The target, a fibronectin type-III domain-containing protein: MPAPDLEIVAGTTFGFEVTWEDGSGTQTPIDISGCAVRFQVRTGTDKLLVDCSTENGCIEVTDPATGIIAVQVKPEQTRGHYPSQWEGADYELRVYFPSGDVYSILRGRAKLLRGAIHD

The starting binder, a nanobody of 122 residues, numbered sequentially along its chain: QVQLVESGGGLVQPGGSLRLSCAASGFISGLDSMGWYRQAPGKQRELVARFDFDGGTHYADSVKGRFTISGDNAKNTVYLQMNSLKPEDTAVYYCNATIGLRGSTNIHITYWGQGTQVTVSS

At the site, the nanobody's CDR3 lay alongside a target strand, forming backbone hydrogen bonds from Asn106, His108 and Thr110 to the target's Glu21, Thr19 and Glu17, respectively. Between those residues, the binder's Ile107 and Ile109 met a nonpolar surface formed by the target's Pro4, Phe16, Trp20, Ile105 and Leu106. Nothing here was measured: every structure and every effect on binding was computed.

The first mutant had leucine in place of His108, a CDR3 residue that paired its backbone with the target's Thr19 and both touched and hydrogen-bonded to Glu21. Carrying leucine, the binder was predicted to attach more firmly, and it became the incumbent, the design to beat. The backbone bond survived, while the side chain gave up its hydrogen bond and rested against both Thr19 and Glu21. Covering the nonpolar parts of those residues was probably worth more than a polar bond that had to compete with water.

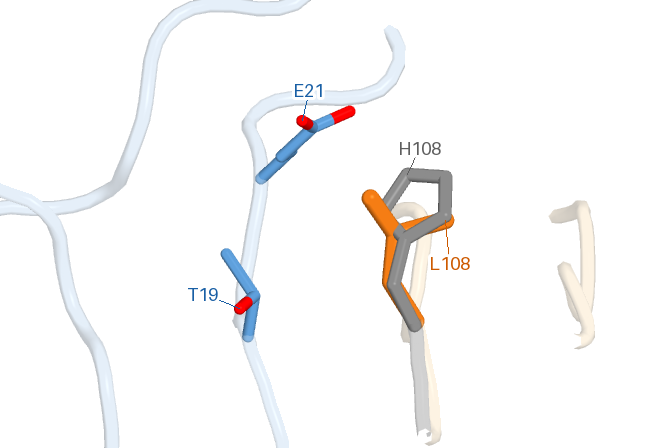
Leucine in place of His108 beside the target's Thr19 and Glu21, with the old side chain gray, the new one orange and target residues blue. Here and below, any dashes link polar atoms that lie close in one sampled model; the text follows the consensus of the predictions, so the two can differ.

Threonine was then put in place of Ile109, which nestled among the target's Pro4, Phe16 and Leu106. With this substitution, binding would probably be severely compromised, and it was not kept. The model gave no reliable arrangement of the complex, so no new contacts could be read. Threonine is branched like isoleucine but smaller and polar, presumably a poor match for such oily surroundings.

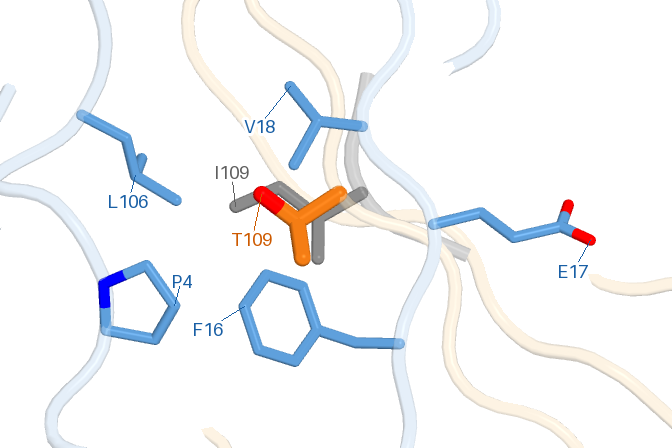
Threonine in place of Ile109, with the target's Pro4, Phe16, Val18 and Leu106.

In CDR1, lysine took the place of Ile28, which had no lasting contact with the target. The predicted effect on binding was positive, and the lysine joined Leu108 in the incumbent. It formed salt bridges with the target's Asp5 and Glu7, although it also came near the positive Lys111. Attraction to the acidic residues apparently outweighed that repulsion, turning an idle position into part of the interface.

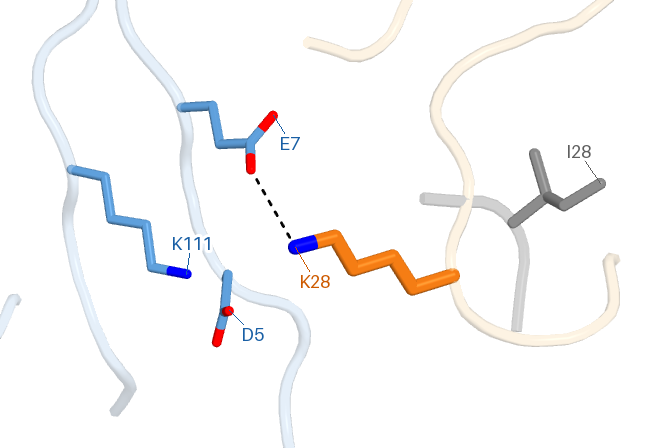
Lysine in place of Ile28 near the target's Asp5, Glu7 and Lys111, with the old binder laid onto the new pose.

The next mutant had aspartate in place of Ser104, a CDR3 residue whose backbone bonded to that of the target's Gly23. Binding was predicted to be essentially unchanged from the incumbent, which stayed. Aspartate made the same bond and nothing more. A contact made through the main chain can plausibly be indifferent to the side chain attached.

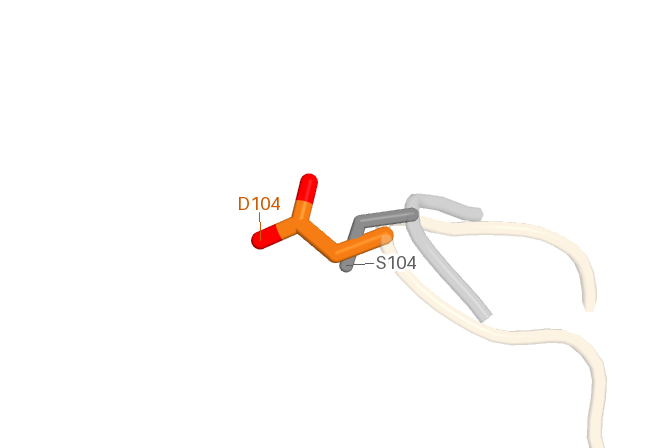
Aspartate in place of Ser104, with no target residue close enough to be drawn.

Threonine in place of Ile109, the residue lying against the target's Pro4, Phe16 and Leu106, was now tried with Lys28 present. This variant was expected to bind far worse and was set aside. This time contacts could be read: threonine touched only Phe16 of the three, while the binder's Leu101 picked up the target's Pro2. The lost nonpolar contact was the likely cost, and Lys28 did not make up for it.

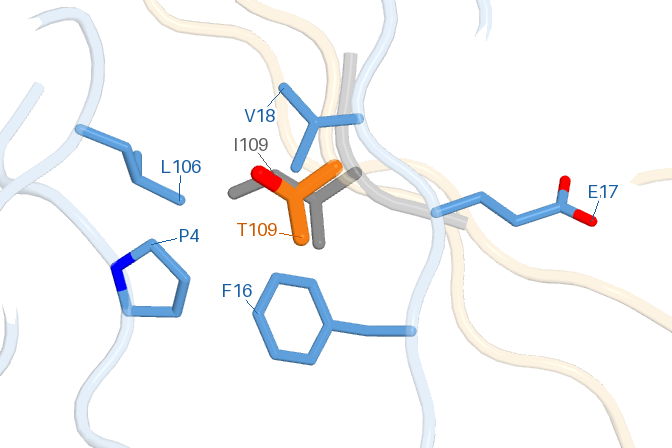
Threonine in place of Ile109 in the Lys28 binder, with the target's Pro4, Phe16 and Leu106.

In CDR2, serine went in place of Asp54, which made no consistent contact with the target. The prediction placed this mutant about level with the incumbent, and aspartate remained. Serine found no partner either, so the charge removed probably lay too far from the interface to matter.

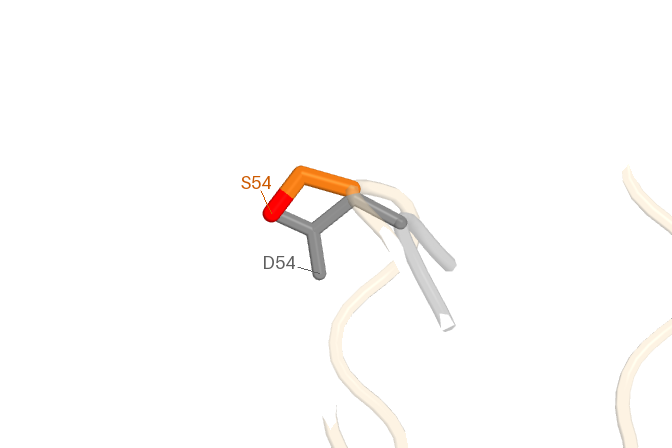
Serine in place of Asp54, with no target residue near enough to be drawn.

A double mutant combined glycine in place of Asn106, backbone partner of the target's Glu21, with leucine in place of Ile109, neighbor of its Pro4, Phe16 and Leu106. Carrying both, the binder was predicted to hold on much less firmly, and neither was kept. Glycine preserved the backbone bond, and leucine even added the target's Val18 to its contacts. Elsewhere the binder's Ser29 reached Met1, but Lys28 lost its salt bridge to Glu7 and Ser104 its bond to Gly23. Glycine may have loosened the strand, or leucine's different branching may have shifted it; the two could not be separated.

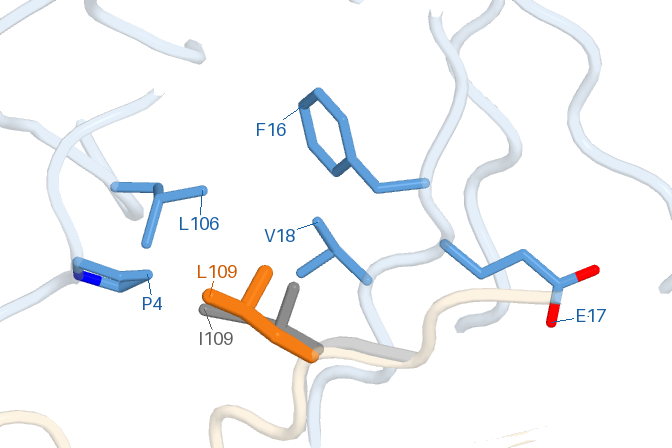
Leucine in place of Ile109, with the target's Pro4, Phe16, Val18 and Leu106.

Lysine was tried in place of Arg102, a CDR3 residue that only grazed the target's Gln27. With this exchange, binding would probably be almost untouched, and the incumbent stood. Lysine kept the positive charge but made no persistent contact, suggesting that the brush with Gln27 had contributed little.

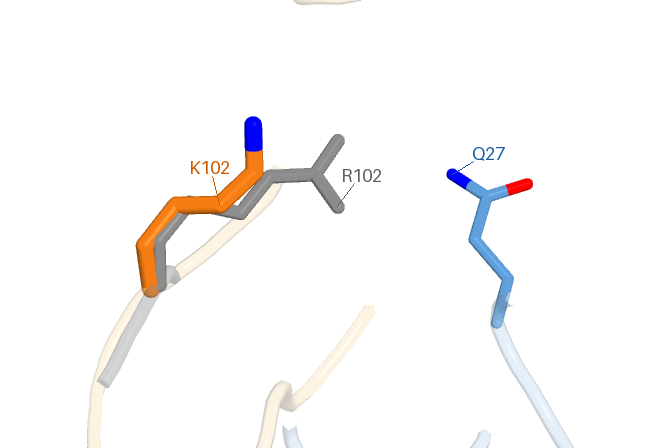
Lysine in place of Arg102, with the target's Gln27.

Another pair put tyrosine in place of Thr105 and leucine in place of Tyr111, both in CDR3. The threonine had hydrogen-bonded to the target's Trp20 and touched its Ile30, while Tyr111 had leaned on Phe16. The computed effect on binding was negative, and the pair was dropped. The new tyrosine touched Trp20 and Ile30 without the hydrogen bond, and leucine still reached Phe16, but the binder's Gln1 and Lys28 both lost their bonds to the target's Glu7. That end of the interface seemed disturbed, though neither substitution could be blamed alone.

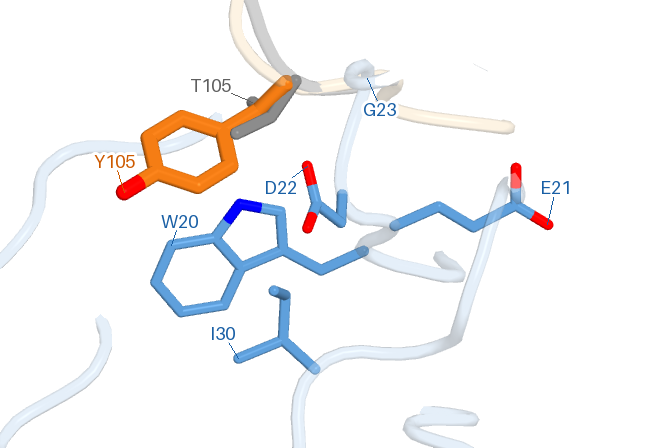
Tyrosine in place of Thr105, with the target's Trp20, Asp22 and Ile30.

Methionine was then tested alone in place of Thr105, the partner of the target's Trp20 and Ile30. The prediction was for roughly unchanged binding, so threonine stayed. Methionine lay against the target's Trp20 and Ile105, and the binder's Asn106 gained contact with Glu21. New nonpolar contact appeared to balance the lost hydrogen bond.

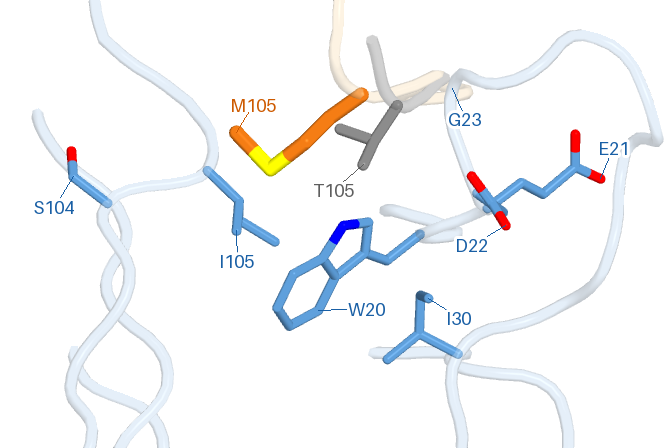
Methionine in place of Thr105, with the target's Trp20, Ile30 and Ile105.

Isoleucine went in place of Leu101, a CDR3 residue touching Met1 and Ala3 at the target's amino terminus. This variant was expected to bind about equally well and was not adopted. Isoleucine kept Ala3 but let go of Met1, a contact that may have counted for little because chain ends tend to be mobile.

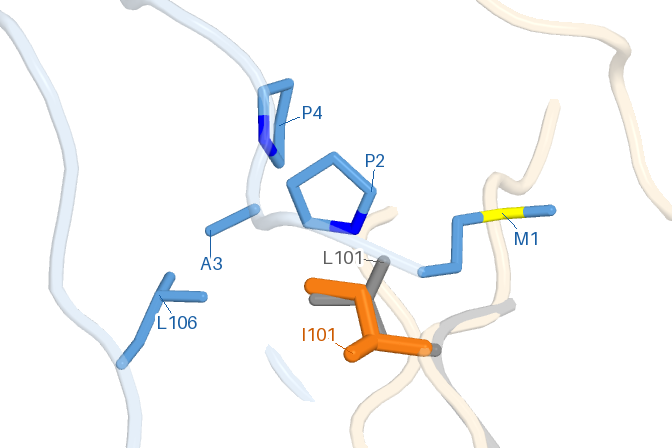
Isoleucine in place of Leu101, with the target's Met1, Ala3 and Pro4.

Isoleucine was also tried in place of Thr110, whose backbone paired with the target's Glu17. The calculation put this mutant far below the incumbent in predicted binding, and threonine was retained. The backbone bond persisted and the side chain gained contact with Glu17, so the contacts did not explain the result. Possibly a larger, nonpolar group shielded the glutamate from water and offered nothing in return.

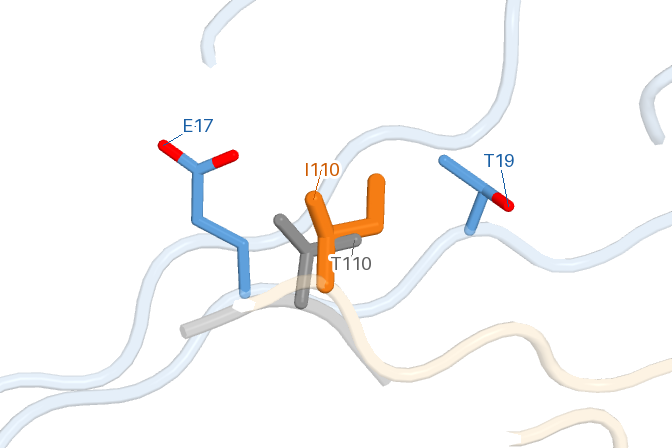
Isoleucine in place of Thr110, with the target's Glu17 and Thr19.

The next mutant had serine in place of Tyr111, whose ring rested on the target's Phe16. Carrying serine, the binder was predicted to attach less firmly, and tyrosine stayed. Serine made no dependable contact. The binder's Gln1 traded its bond to the target's Glu7 for a backbone bond with Asp5, and Lys28 lost its salt bridge to Glu7. The same links to Glu7 had vanished in the mutant containing Leu111, suggesting that tyrosine helped hold this end of the binder in position.

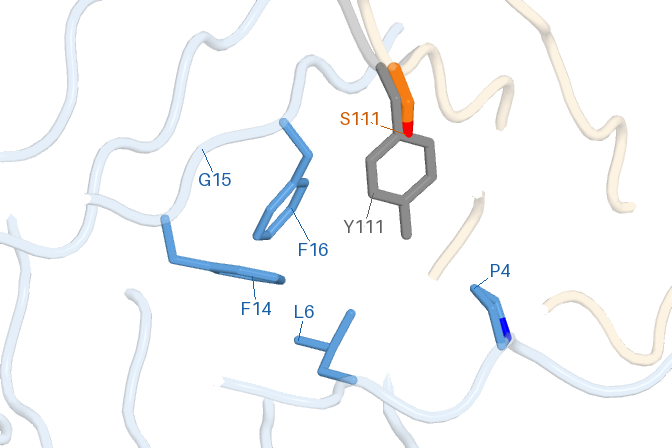
Serine in place of Tyr111, with the target's Pro4, Phe14 and Phe16.

Tyrosine was put in place of Thr110, the backbone partner of the target's Glu17. With it, binding would probably be badly compromised, and the incumbent was unchanged. Tyrosine kept the backbone bond, touched Glu17 and Thr19, and hydrogen-bonded to Thr19, but the binder's Leu108 lost its side-chain contact with that residue. Since isoleucine had also fared poorly, the simplest inference was that this position suited a small side chain, whatever contacts a larger one added.

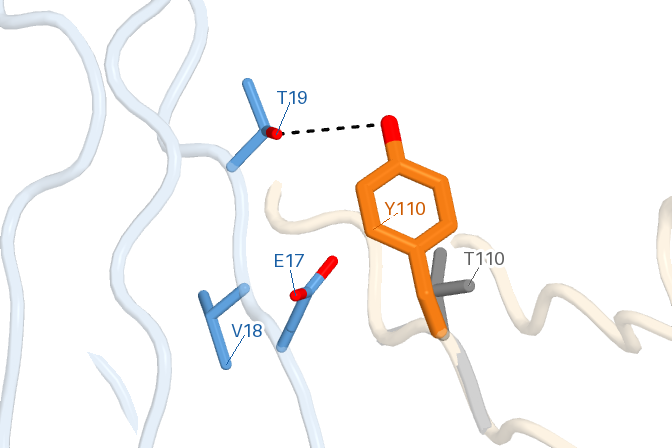
Tyrosine in place of Thr110, with the target's Glu17, Val18 and Thr19.

Proline in place of Gly30, in CDR1, was combined with aspartate in place of Thr105. The glycine had no regular contact, and the threonine had engaged the target's Trp20 and Ile30. The predicted effect on binding was positive, and both substitutions entered the incumbent. Proline touched the target's Met1, while aspartate hydrogen-bonded to Trp20 and lay against it, despite the like charge of the target's Asp22 nearby. Proline may have stiffened CDR1, and a carboxylate is a good hydrogen-bond acceptor, but the credit could not be divided.

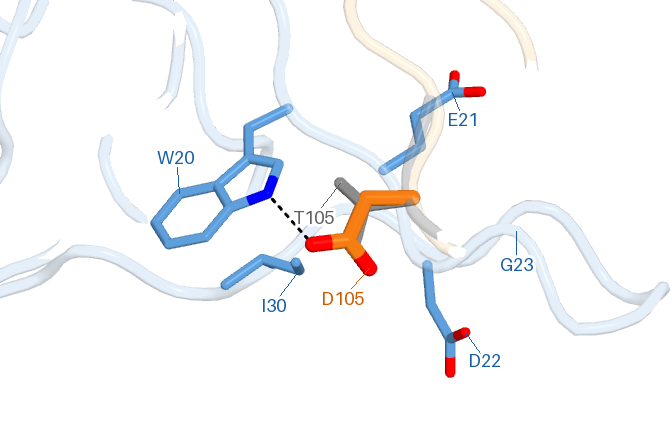
Aspartate in place of Thr105, with the target's Trp20, Asp22 and Ile30.

The following mutant had phenylalanine in place of Leu101, which touched the target's Met1 and Ala3, and tryptophan in place of Asn106, which paired with its Glu21. Binding was predicted to be greatly weakened, and both were discarded. Phenylalanine extended its reach to the target's Pro4 and Leu106, tryptophan kept the backbone bond while touching Glu21 and Gln27, and the binder's Arg102 bonded to Gly23. However, the binder's Ile99 lost Pro4 and its Ser104 lost Gly23. One or both rings may have crowded the loop out of its former fit.

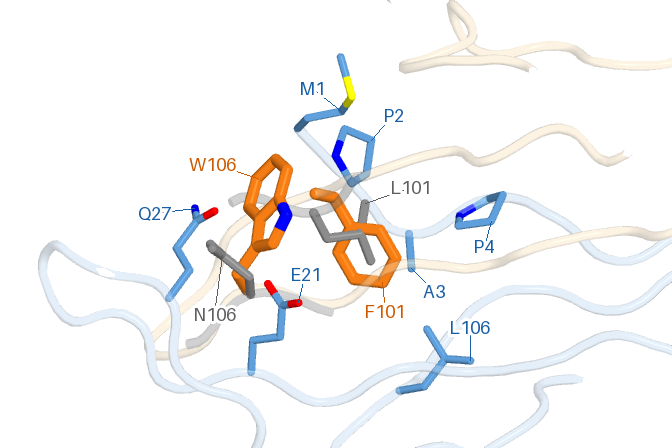
Tryptophan in place of Asn106 and phenylalanine in place of Leu101, with the target's Met1, Pro4, Glu21, Gln27 and Leu106.

Phenylalanine was then put in place of both Ile99 and Tyr111, CDR3 residues that touched the target's Pro4 and Phe16, respectively. This variant was expected to bind worse and was not carried forward. The binder sat differently, with Phe99 against the target's Ala3, Pro4 and Leu106, and Phe111 against Pro4, Val18 and Leu106 instead of Phe16. Added bulk at 99 or the missing hydroxyl at 111 could have caused the shift.

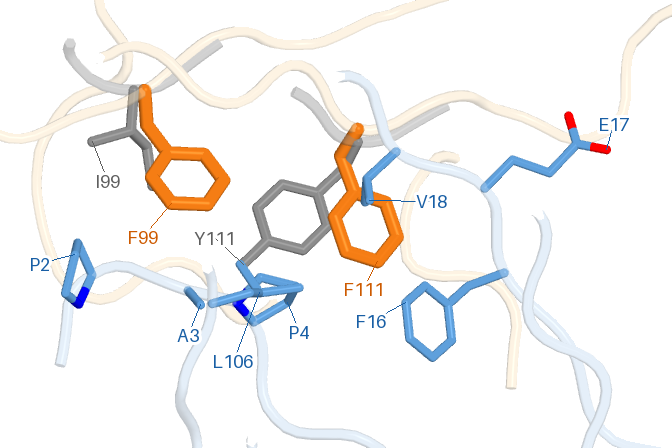
Phenylalanine in place of Tyr111 and Ile99 near the target's Pro4, Phe16, Val18 and Leu106, with the old binder laid onto the new pose.

Two starting residues were restored together, threonine in place of Asp105 and histidine in place of Leu108. The aspartate had bonded to and touched the target's Trp20, and the leucine had covered its Thr19 and paired with its backbone. The prediction placed this mutant below the incumbent, which remained. Threonine kept only the hydrogen bond to Trp20, and histidine retained the backbone bond but turned its side-chain contacts to Glu21. This agreed with the earlier preference for leucine, without showing what aspartate contributed alone.

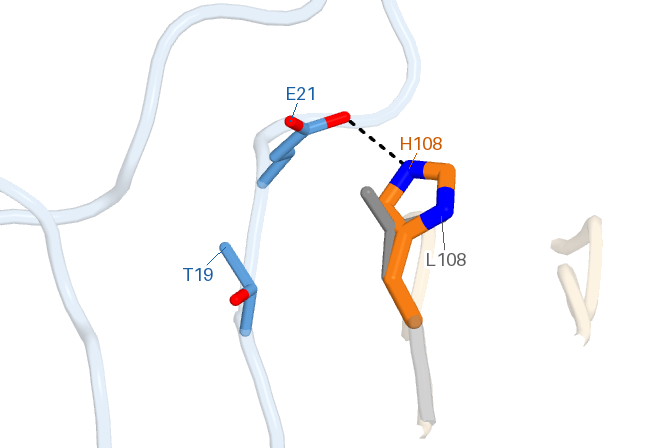
Histidine in place of Leu108, with the target's Thr19 and Glu21.

The best design overall carried Lys28, Pro30, Asp105 and Leu108. It was predicted to bind far better than the starting nanobody, and its interface was modelled with confidence.

Its sequence: QVQLVESGGGLVQPGGSLRLSCAASGFKSPLDSMGWYRQAPGKQRELVARFDFDGGTHYADSVKGRFTISGDNAKNTVYLQMNSLKPEDTAVYYCNATIGLRGSDNILITYWGQGTQVTVSS

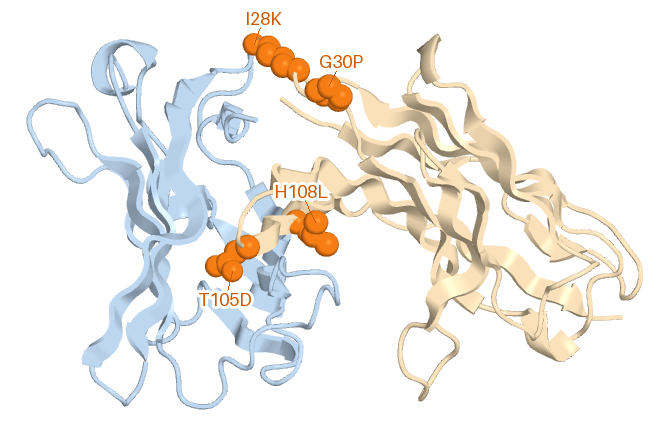
The whole final complex, with the target pale blue, the binder pale orange and the side chains that differ from the start shown as orange spheres.

For this target, the predictions favored a CDR3 paired backbone to backbone with the target's Glu17, Thr19, Glu21 and Gly23. Along it, they favored isoleucine at binder position 109 against the target's Pro4, Phe16 and Leu106, a small threonine at 110, leucine at 108 over Thr19, and tyrosine at 111 against Phe16. The binder's Ile107 stayed on the target's Trp20 and Ile105 but was never varied. In CDR1, lysine at 28 was favored for the target's Glu7, and proline at 30 together with aspartate at 105, beside Trp20. Binder positions 54, 101, 102 and 104 tolerated the single changes tried.

The predictions argued against a small polar residue at 109 or 111 and a larger one at 110, and, less certainly, against the paired changes that brought new aromatic rings into CDR3. Extra contacts were no guarantee of better predicted binding, particularly when they came at the expense of existing ones.